A loop aspartate, flanked by an arginine of opposite charge, is the most distinctive feature of this site on a nuclease from Alphaproteobacteria. The binder is a nanobody. Structures and outcomes alike are computed, not measured: every verdict on binding is a prediction read from a modeled interface. Numbering runs sequentially along each chain.

Target sequence: MPAYLQNGSRFTGPVSYVGDGDSLCVALGASTDRWVEVRLEDFYAPELHAPGGAQAKAALERIASGKTISCIADHQSHDRVVARCALGGRSVGDMMRAAGISEGGNGR

Starting binder, the first parent sequence: QVQLVESGGALVQPGGSLRLSCAASGFTSPLNRRRWYRQAPGKEREWVAGMQNLGIPFSYEDSVKGRFTISRDDARNTVYLQMNSLKPEDTAVYYCNVMGTDEYWGQGTQVTVSS

A model of the two together, with the target as the first chain:
Amino acid sequence: MPAYLQNGSRFTGPVSYVGDGDSLCVALGASTDRWVEVRLEDFYAPELHAPGGAQAKAALERIASGKTISCIADHQSHDRVVARCALGGRSVGDMMRAAGISEGGNGR
Amino acid sequence: QVQLVESGGALVQPGGSLRLSCAASGFTSPLNRRRWYRQAPGKEREWVAGMQNLGIPFSYEDSVKGRFTISRDDARNTVYLQMNSLKPEDTAVYYCNVMGTDEYWGQGTQVTVSS
């Protein structure tokens, strides 16, 4: 595990794509072996193909796609880095909630 | 058109080995997140193993750790799952999965571990 991807280390880069409502890719360079697949630590979205999933993905795209975000890495989960990410000093998870996206489960 | 095609599933005795392959075609950008899932009869589909191009460790579900190995051949656009020391509880349909802007699944390959 690269040291810059764990234990509260910070990384910054443009969002190259959004996977679903709590997953995005931060490009640390042009080559995909420099791309970080991120799971947001502080926001739980419905799965992409579950009810609400497409809406959550679209909201995260509006908020973050193509923008430069700063993330604090925590740990690896499966094939992703779990991180808290911010845009302009504001948590991306908080921006999702402010956009009216319900977190996890029964569509709240 | 995008396709993921799994192969290599078979009937095998406990303790045996199999290598599954997932050949990808029709993708217009490099593949990054590549994963294996499995679904046993009457159970939900579960994640088995995963990788990305970044040099983080490949990851495995606890019950397969040390027995299964994920790998790739970028020249062939293929991801593999080497399964050793197979047990009856490994019996399932195994699915290849790629996640990027969209999510893609293969049709699955049956692995049966039985005497």

The aspartate is target Asp79. In the starting model, binder Arg33 forms a salt bridge with it while lying close to the like-charged target Arg80, and binder Gln52 hydrogen-bonds to its backbone. Around this center, the binder's CDR2 covers target strand and loop residues, and binder Asp102, in CDR3, pairs with target Lys57.

Round one takes one position in CDR1 and one in CDR3. Does Arg33→Asn + Thr101→Leu render the binder less effective at binding the target?

Result: Yes, it is predicted to be far less effective, and the parent sequence stays. Arg33 packs on target Glu37 and Arg80 and bridges to Asp79; Thr101 offers a backbone hydrogen bond to target Lys57. The model places neither new residue reliably. Asparagine is uncharged, so losing the attraction to Asp79 probably hurts, though the pair doesn't show how much Leu101 contributes.

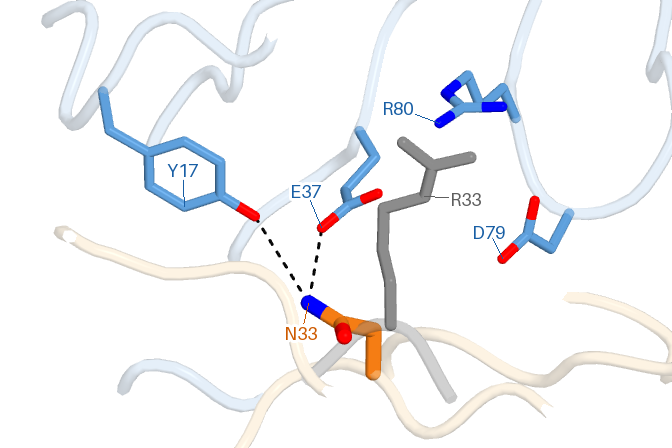
Close-up of Arg33→Asn, with the old side chain in gray, the new one in orange and target residues Tyr17, Glu37, Asp79 and Arg80 in blue. Dashes in these pictures mark polar contacts in a single prediction; the text follows the consensus of the predictions, so the two can differ.

Round two returns to Arg33 and adds a CDR2 neighbor. Tell me if Arg33→Lys + Asn53→Lys compromises binding.

Result: Yes, binding is predicted to be badly compromised, so the parent sequence is unchanged. Asn53 hydrogen-bonds to target Thr32 and packs on Thr32 and Asp33. The variant has no trustworthy placement for either lysine. Lys33 keeps the positive charge, so loss of charge cannot be the explanation here, and the two substitutions are not separated.

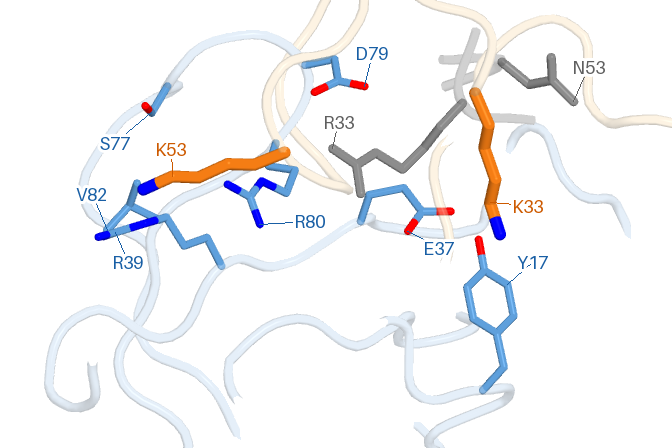
Close-up of Arg33→Lys + Asn53→Lys, laid onto the earlier design's pose, with target residues including Glu37, Asp79 and Arg80.

Round three moves to Met51, in CDR2. Will the target be bound less tightly after Met51→Tyr?

Result: Yes, less tightly, according to the prediction, and the parent sequence stands. Met51 makes only slight contact with target Asp79, and the tyrosine's position is uncertain in the model. The contacts don't explain the loss.

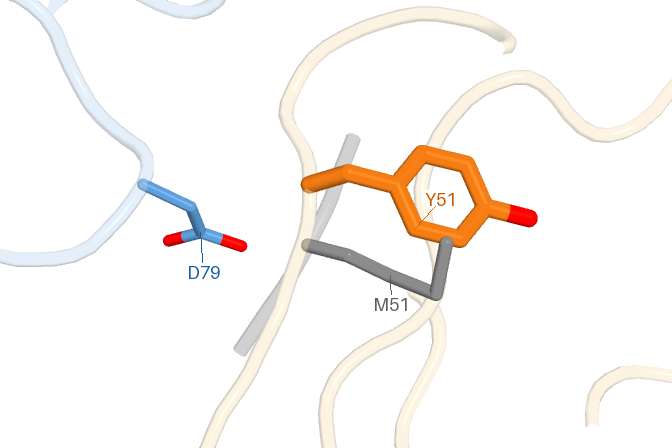
Close-up of Met51→Tyr beside target Asp79.

Round four pairs a CDR2 position with one in CDR3. Could you please describe how the Ile56→Ser + Gly100→Tyr variant fares against the target compared with the parent sequence?

Result: It is predicted to fare worse and is not carried forward. Ile56 packs on target Met1 and Gln76, while Gly100 lightly touches Tyr17, Val18 and Gly19. Neither replacement is placed dependably. Serine is smaller and more polar than isoleucine, which may weaken the cover over Met1, but Tyr100 could equally be at fault.

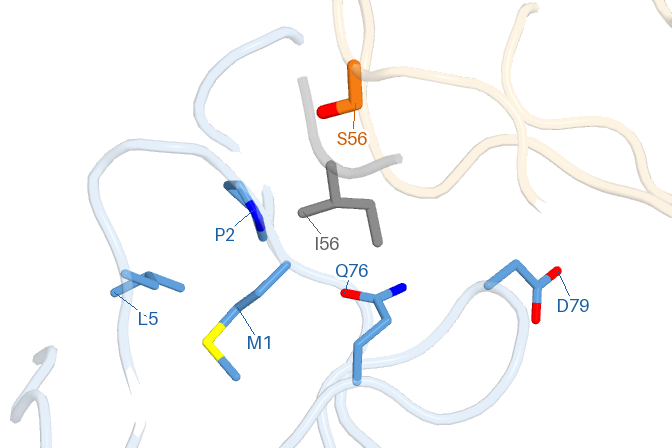
Close-up of Ile56→Ser, with target residues Met1, Pro2, Leu5, Gln76 and Asp79.

Round five stays in CDR3. Can I order Glu103→Tyr without worrying about losing binding?

Result: No, binding is expected to drop, and the parent sequence remains. Glu103 only grazes target His49, and the model gives no reliable view of Tyr103. With so little contact to lose, the interface offers no clear reason.

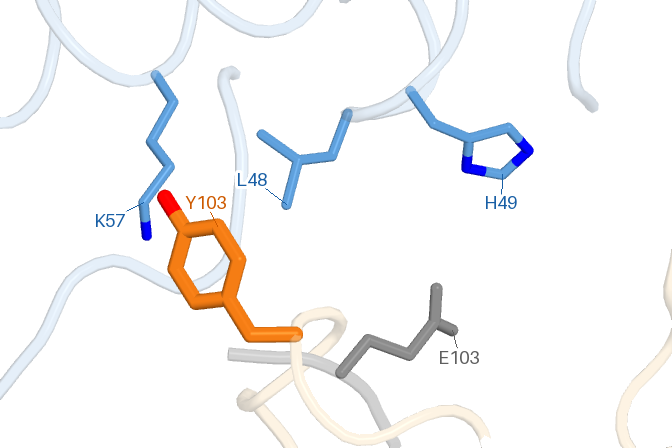
Close-up of Glu103→Tyr, with target residues Leu48, His49 and Lys57.

Round six turns to the CDR2 tip. Does Leu54→Tyr render the binder less effective at binding the target?

Result: No, it is predicted to be more effective, and Tyr54 enters the parent sequence. Leu54 packs on target Leu5, Arg34 and Val36. Tyr54 packs on Ala3, Leu28, Arg34 and Val36, and its backbone hydrogen-bonds with that of Trp35. Binder Asn32 also gains contact with target Tyr17 and Trp35, while Asn53 loses its hydrogen bond to Thr32, and Ile56 and Pro57 leave Met1. The larger side chain's wider reach likely helps.

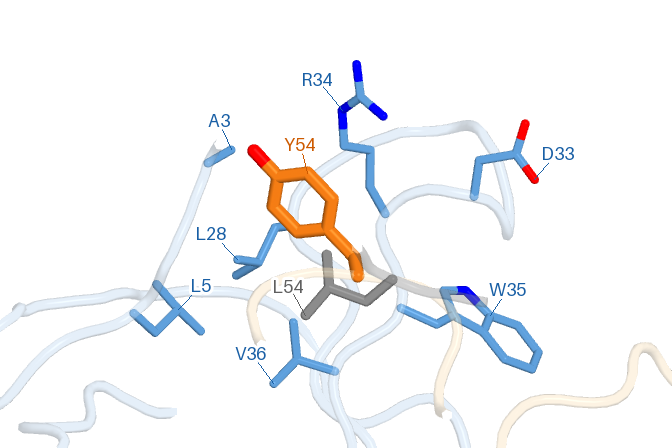
Close-up of Leu54→Tyr, with target residues including Leu5, Leu28, Arg34, Trp35 and Val36.

Round seven tests another CDR2 position on this new parent sequence. Tell me if Pro57→Ile compromises binding.

Result: Yes, the prediction is that binding is compromised, and Pro57 is kept. Pro57 packs on target Tyr4 and Gln76, with a backbone hydrogen bond to Gln76. Ile57 keeps only the packing on Gln76. Binder Asn32 and Asn53 also leave target Trp35, and Gly55 loses a backbone hydrogen bond with Leu5. New contacts from Asn53 to Thr32 and from Tyr54 to Leu5 seem not to make up for this.

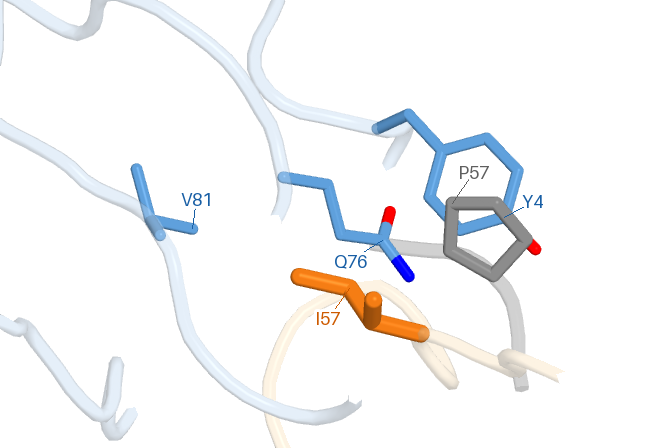
Close-up of Pro57→Ile, with target residues Tyr4, Gln76 and Val81.

Round eight combines CDR1 and CDR3. Will the target be bound less tightly after Pro30→Ser + Thr101→Leu?

Result: Yes, much less tightly, by prediction, so the parent sequence holds. Pro30 packs on target Thr32 and Trp35; Ser30 has only a faint contact with Thr32. Leu101 loses the backbone hydrogen bond to Lys57 and lightly touches Tyr17, Val18 and Lys57. Binder Asn32 and Asn53 come away from Trp35 too. Small, polar serine probably offers less to Trp35, but the two substitutions share the result.

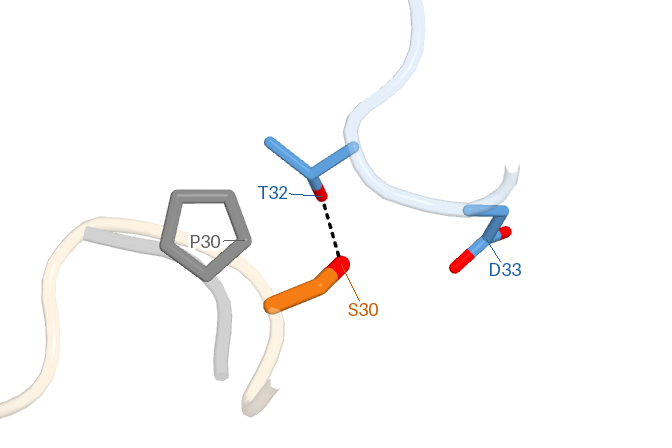
Close-up of Pro30→Ser, with the old binder laid onto the new pose and target residues Thr32 and Asp33.

Round nine changes two neighbors in CDR2. Could you please describe how the Ile56→Leu + Pro57→Leu variant fares against the target compared with the parent sequence?

Result: It fares far worse in the prediction and is dropped. Ile56 now packs on target Gln76, Asp79, Arg80 and Val81, and Pro57 on Tyr4 and Gln76. The leucines cannot be placed with confidence. Leucine is as greasy as isoleucine, so polarity doesn't explain the drop at position 56, and the contacts don't settle which substitution matters.

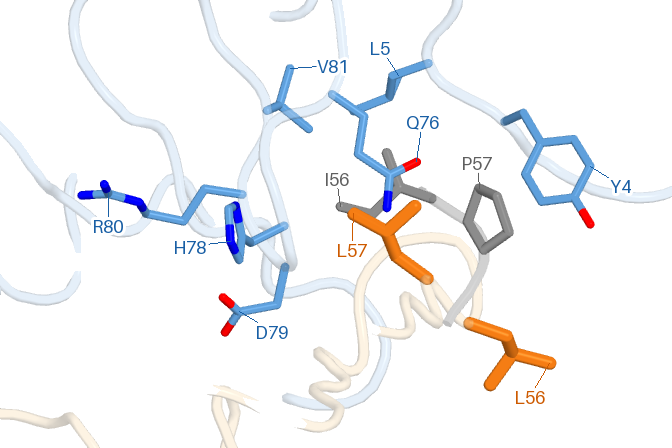
Close-up of Ile56→Leu + Pro57→Leu, laid onto the earlier design's pose, with target residues including Tyr4, Gln76, Asp79 and Arg80.

Round ten revisits position 101, in CDR3. Can I order Thr101→Arg without worrying about losing binding?

Result: Yes, binding is predicted to improve, and Arg101 joins the parent sequence. Thr101 contributes a backbone hydrogen bond to target Lys57. In the new model that bond is absent, but Arg101 packs on Tyr17. A longer side chain that can lie against an aromatic ring plausibly accounts for the gain.

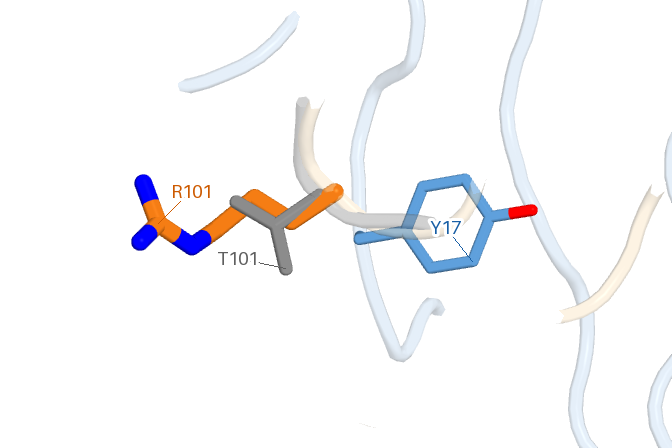
Close-up of Thr101→Arg beside target Tyr17.

Round eleven changes two CDR2 positions at once. Does Tyr54→Asn + Pro57→Ile render the binder less effective at binding the target?

Result: No, the pair is predicted to be more effective, and both substitutions are carried forward. Tyr54 gives up its packing on target Leu28, Arg34 and Val36; Asn54 hydrogen-bonds to the backbone of Trp35 instead. Ile57 now packs on Leu5, Gln76, Asp79, Arg80 and Val81. Elsewhere, binder Arg33 adds a salt bridge with Glu37 and Asn53 regains its hydrogen bond to Thr32, while Asn32 loses its contact with Trp35 and its hydrogen bond to Glu37. Greasy Ile57 probably suits Leu5 and Val81, yet it did poorly beside Tyr54, so the credit belongs to the pair.

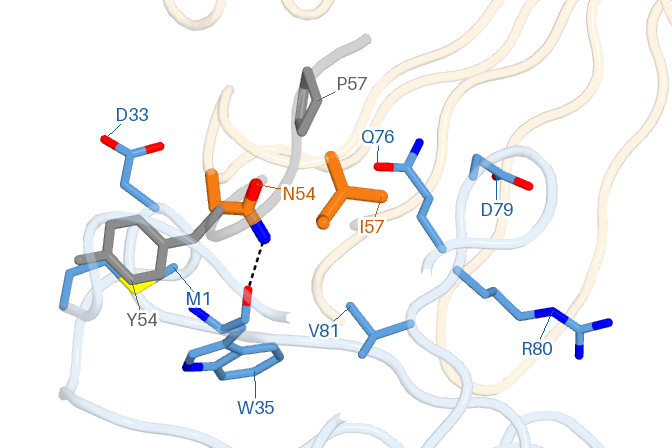
Close-up of Tyr54→Asn + Pro57→Ile, with target residues including Met1, Trp35, Gln76, Asp79 and Val81.

Round twelve examines a glycine at the start of CDR2. Tell me if Gly50→Pro compromises binding.

Result: Yes, binding is predicted to be severely compromised, and Gly50 stays. It has only a light contact with target Asp79, and the proline variant yields no dependable pose. Proline adds bulk where glycine has no side chain, which may be the problem.

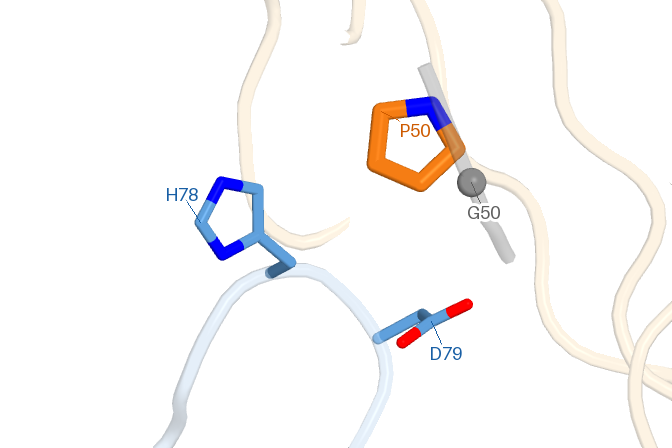
Close-up of Gly50→Pro, with target residues His78 and Asp79.

Round thirteen touches both sides of CDR2. Will the target be bound less tightly after Met51→Ser + Ser59→Thr?

Result: Yes, far less tightly, on the model's reckoning, and the parent sequence is retained. Met51 still makes only slight contact with Asp79, whereas Ser59 hydrogen-bonds to the backbone of target His78 and packs on it. The new side chains have no reliable positions. Threonine keeps serine's hydroxyl group, so the contacts leave the cause open.

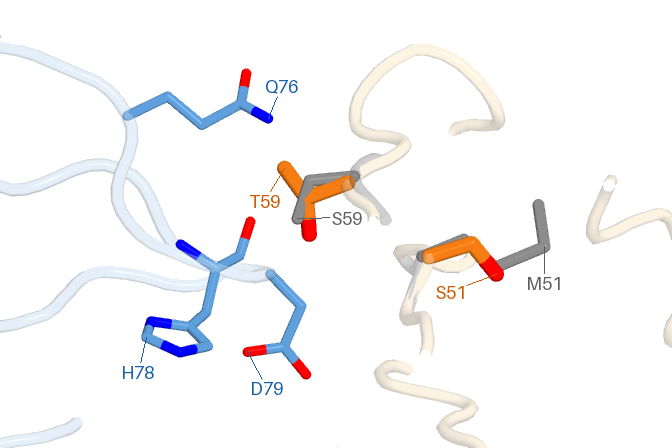
Close-up of Met51→Ser + Ser59→Thr, with target residues Gln76, His78 and Asp79.

Round fourteen returns to a CDR3 glycine. Could you please describe how the Gly100→Arg variant fares against the target compared with the parent sequence?

Result: It is predicted to fare far worse, so Gly100 remains. The glycine brushes target Tyr17 and Gly19, and the arginine cannot be placed confidently. A large side chain probably has little room here.

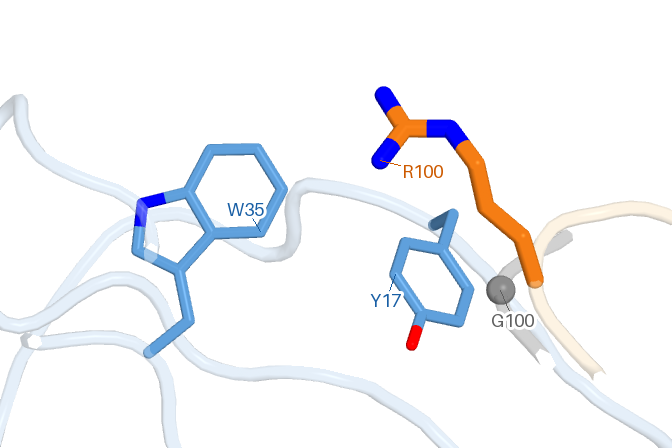
Close-up of Gly100→Arg, with target residues Tyr17 and Trp35.

Round fifteen examines a polar CDR2 residue. Can I order Gln52→His without worrying about losing binding?

Result: No, binding likely drops sharply, by prediction, and Gln52 stays. Its side chain hydrogen-bonds to the backbone of target Glu37 and Asp79. His52 bonds to the backbone of Trp35 and Glu37 and packs on Val36, but misses the Asp79 bond. Binder Arg33 also loses its salt bridge with Glu37, Asn53 its bond to Thr32, and Asn54 its bond to Trp35. These polar losses probably outweigh the added packing.

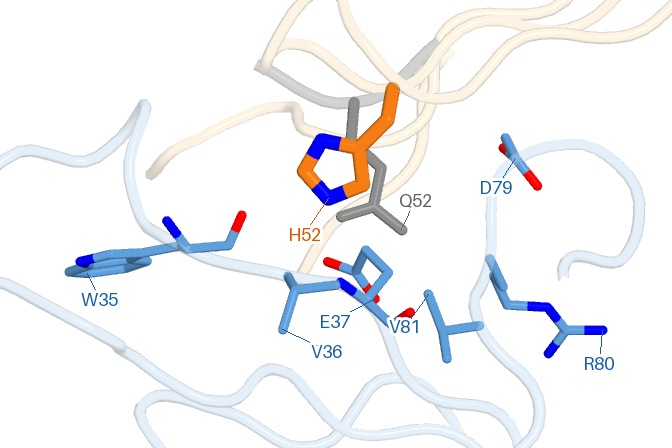
Close-up of Gln52→His, with target residues including Trp35, Val36, Glu37 and Asp79.

Round sixteen comes back to the center of CDR1. Does Arg33→Tyr render the binder less effective at binding the target?

Result: Yes, far less effective, the prediction says, and Arg33 is kept. It bridges to both Glu37 and Asp79; Tyr33 has no reliable placement. Tyrosine is neutral, so the loss of positive charge between two acids is a likely cause.

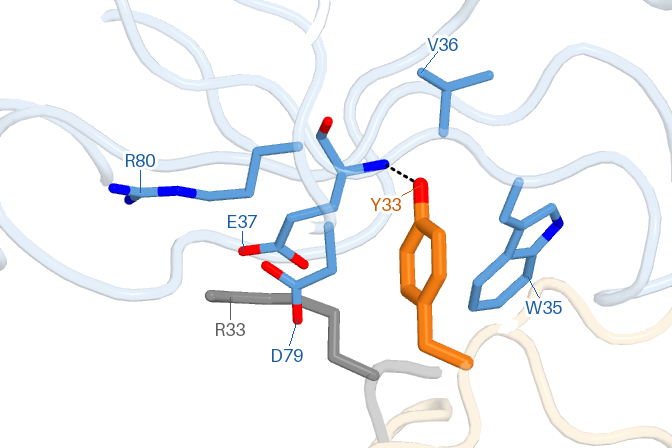
Close-up of Arg33→Tyr, with target residues Trp35, Val36, Glu37, Asp79 and Arg80.

The best design is therefore the parent sequence from round eleven, carrying Asn54, Ile57 and Arg101. It is predicted to bind far better than the starting binder.

Final binder: QVQLVESGGALVQPGGSLRLSCAASGFTSPLNRRRWYRQAPGKEREWVAGMQNNGIIFSYEDSVKGRFTISRDDARNTVYLQMNSLKPEDTAVYYCNVMGRDEYWGQGTQVTVSS

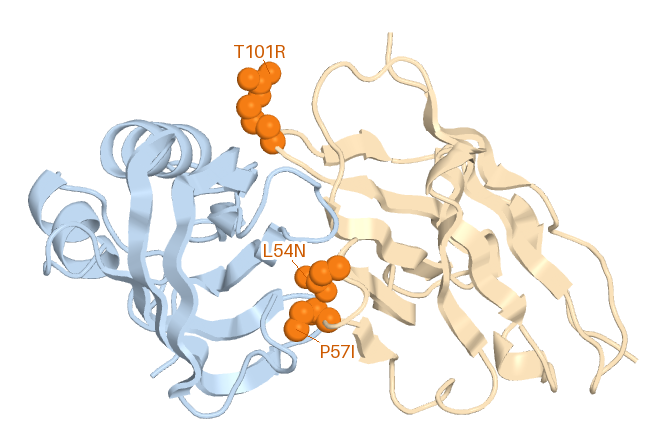
The whole final complex, with the target in pale blue, the binder in pale orange and the side chains that differ from the start as orange spheres.

What does this target want from a binder? At position 33, the predictions favor arginine, facing the acids Glu37 and Asp79; asparagine, lysine and tyrosine all do far worse, though only tyrosine is tested alone. At position 52, they favor glutamine, whose side chain reaches the backbone of both acids. Position 101 favors a long arginine against Tyr17, while leucine appears only in losing pairs.

In CDR2, positions 54 and 57 should be chosen together. Tyrosine at 54 improves on leucine, but isoleucine at 57 helps only in the pair with Asn54. Isoleucine at 56 and serine at 59 are worth keeping, with some doubt, since their replacements are tested only in pairs. Met51 is also best left alone, though its contacts don't say why. Gly50 and Gly100 sit close to the target with no side chain, and the predictions advise against adding bulk at either.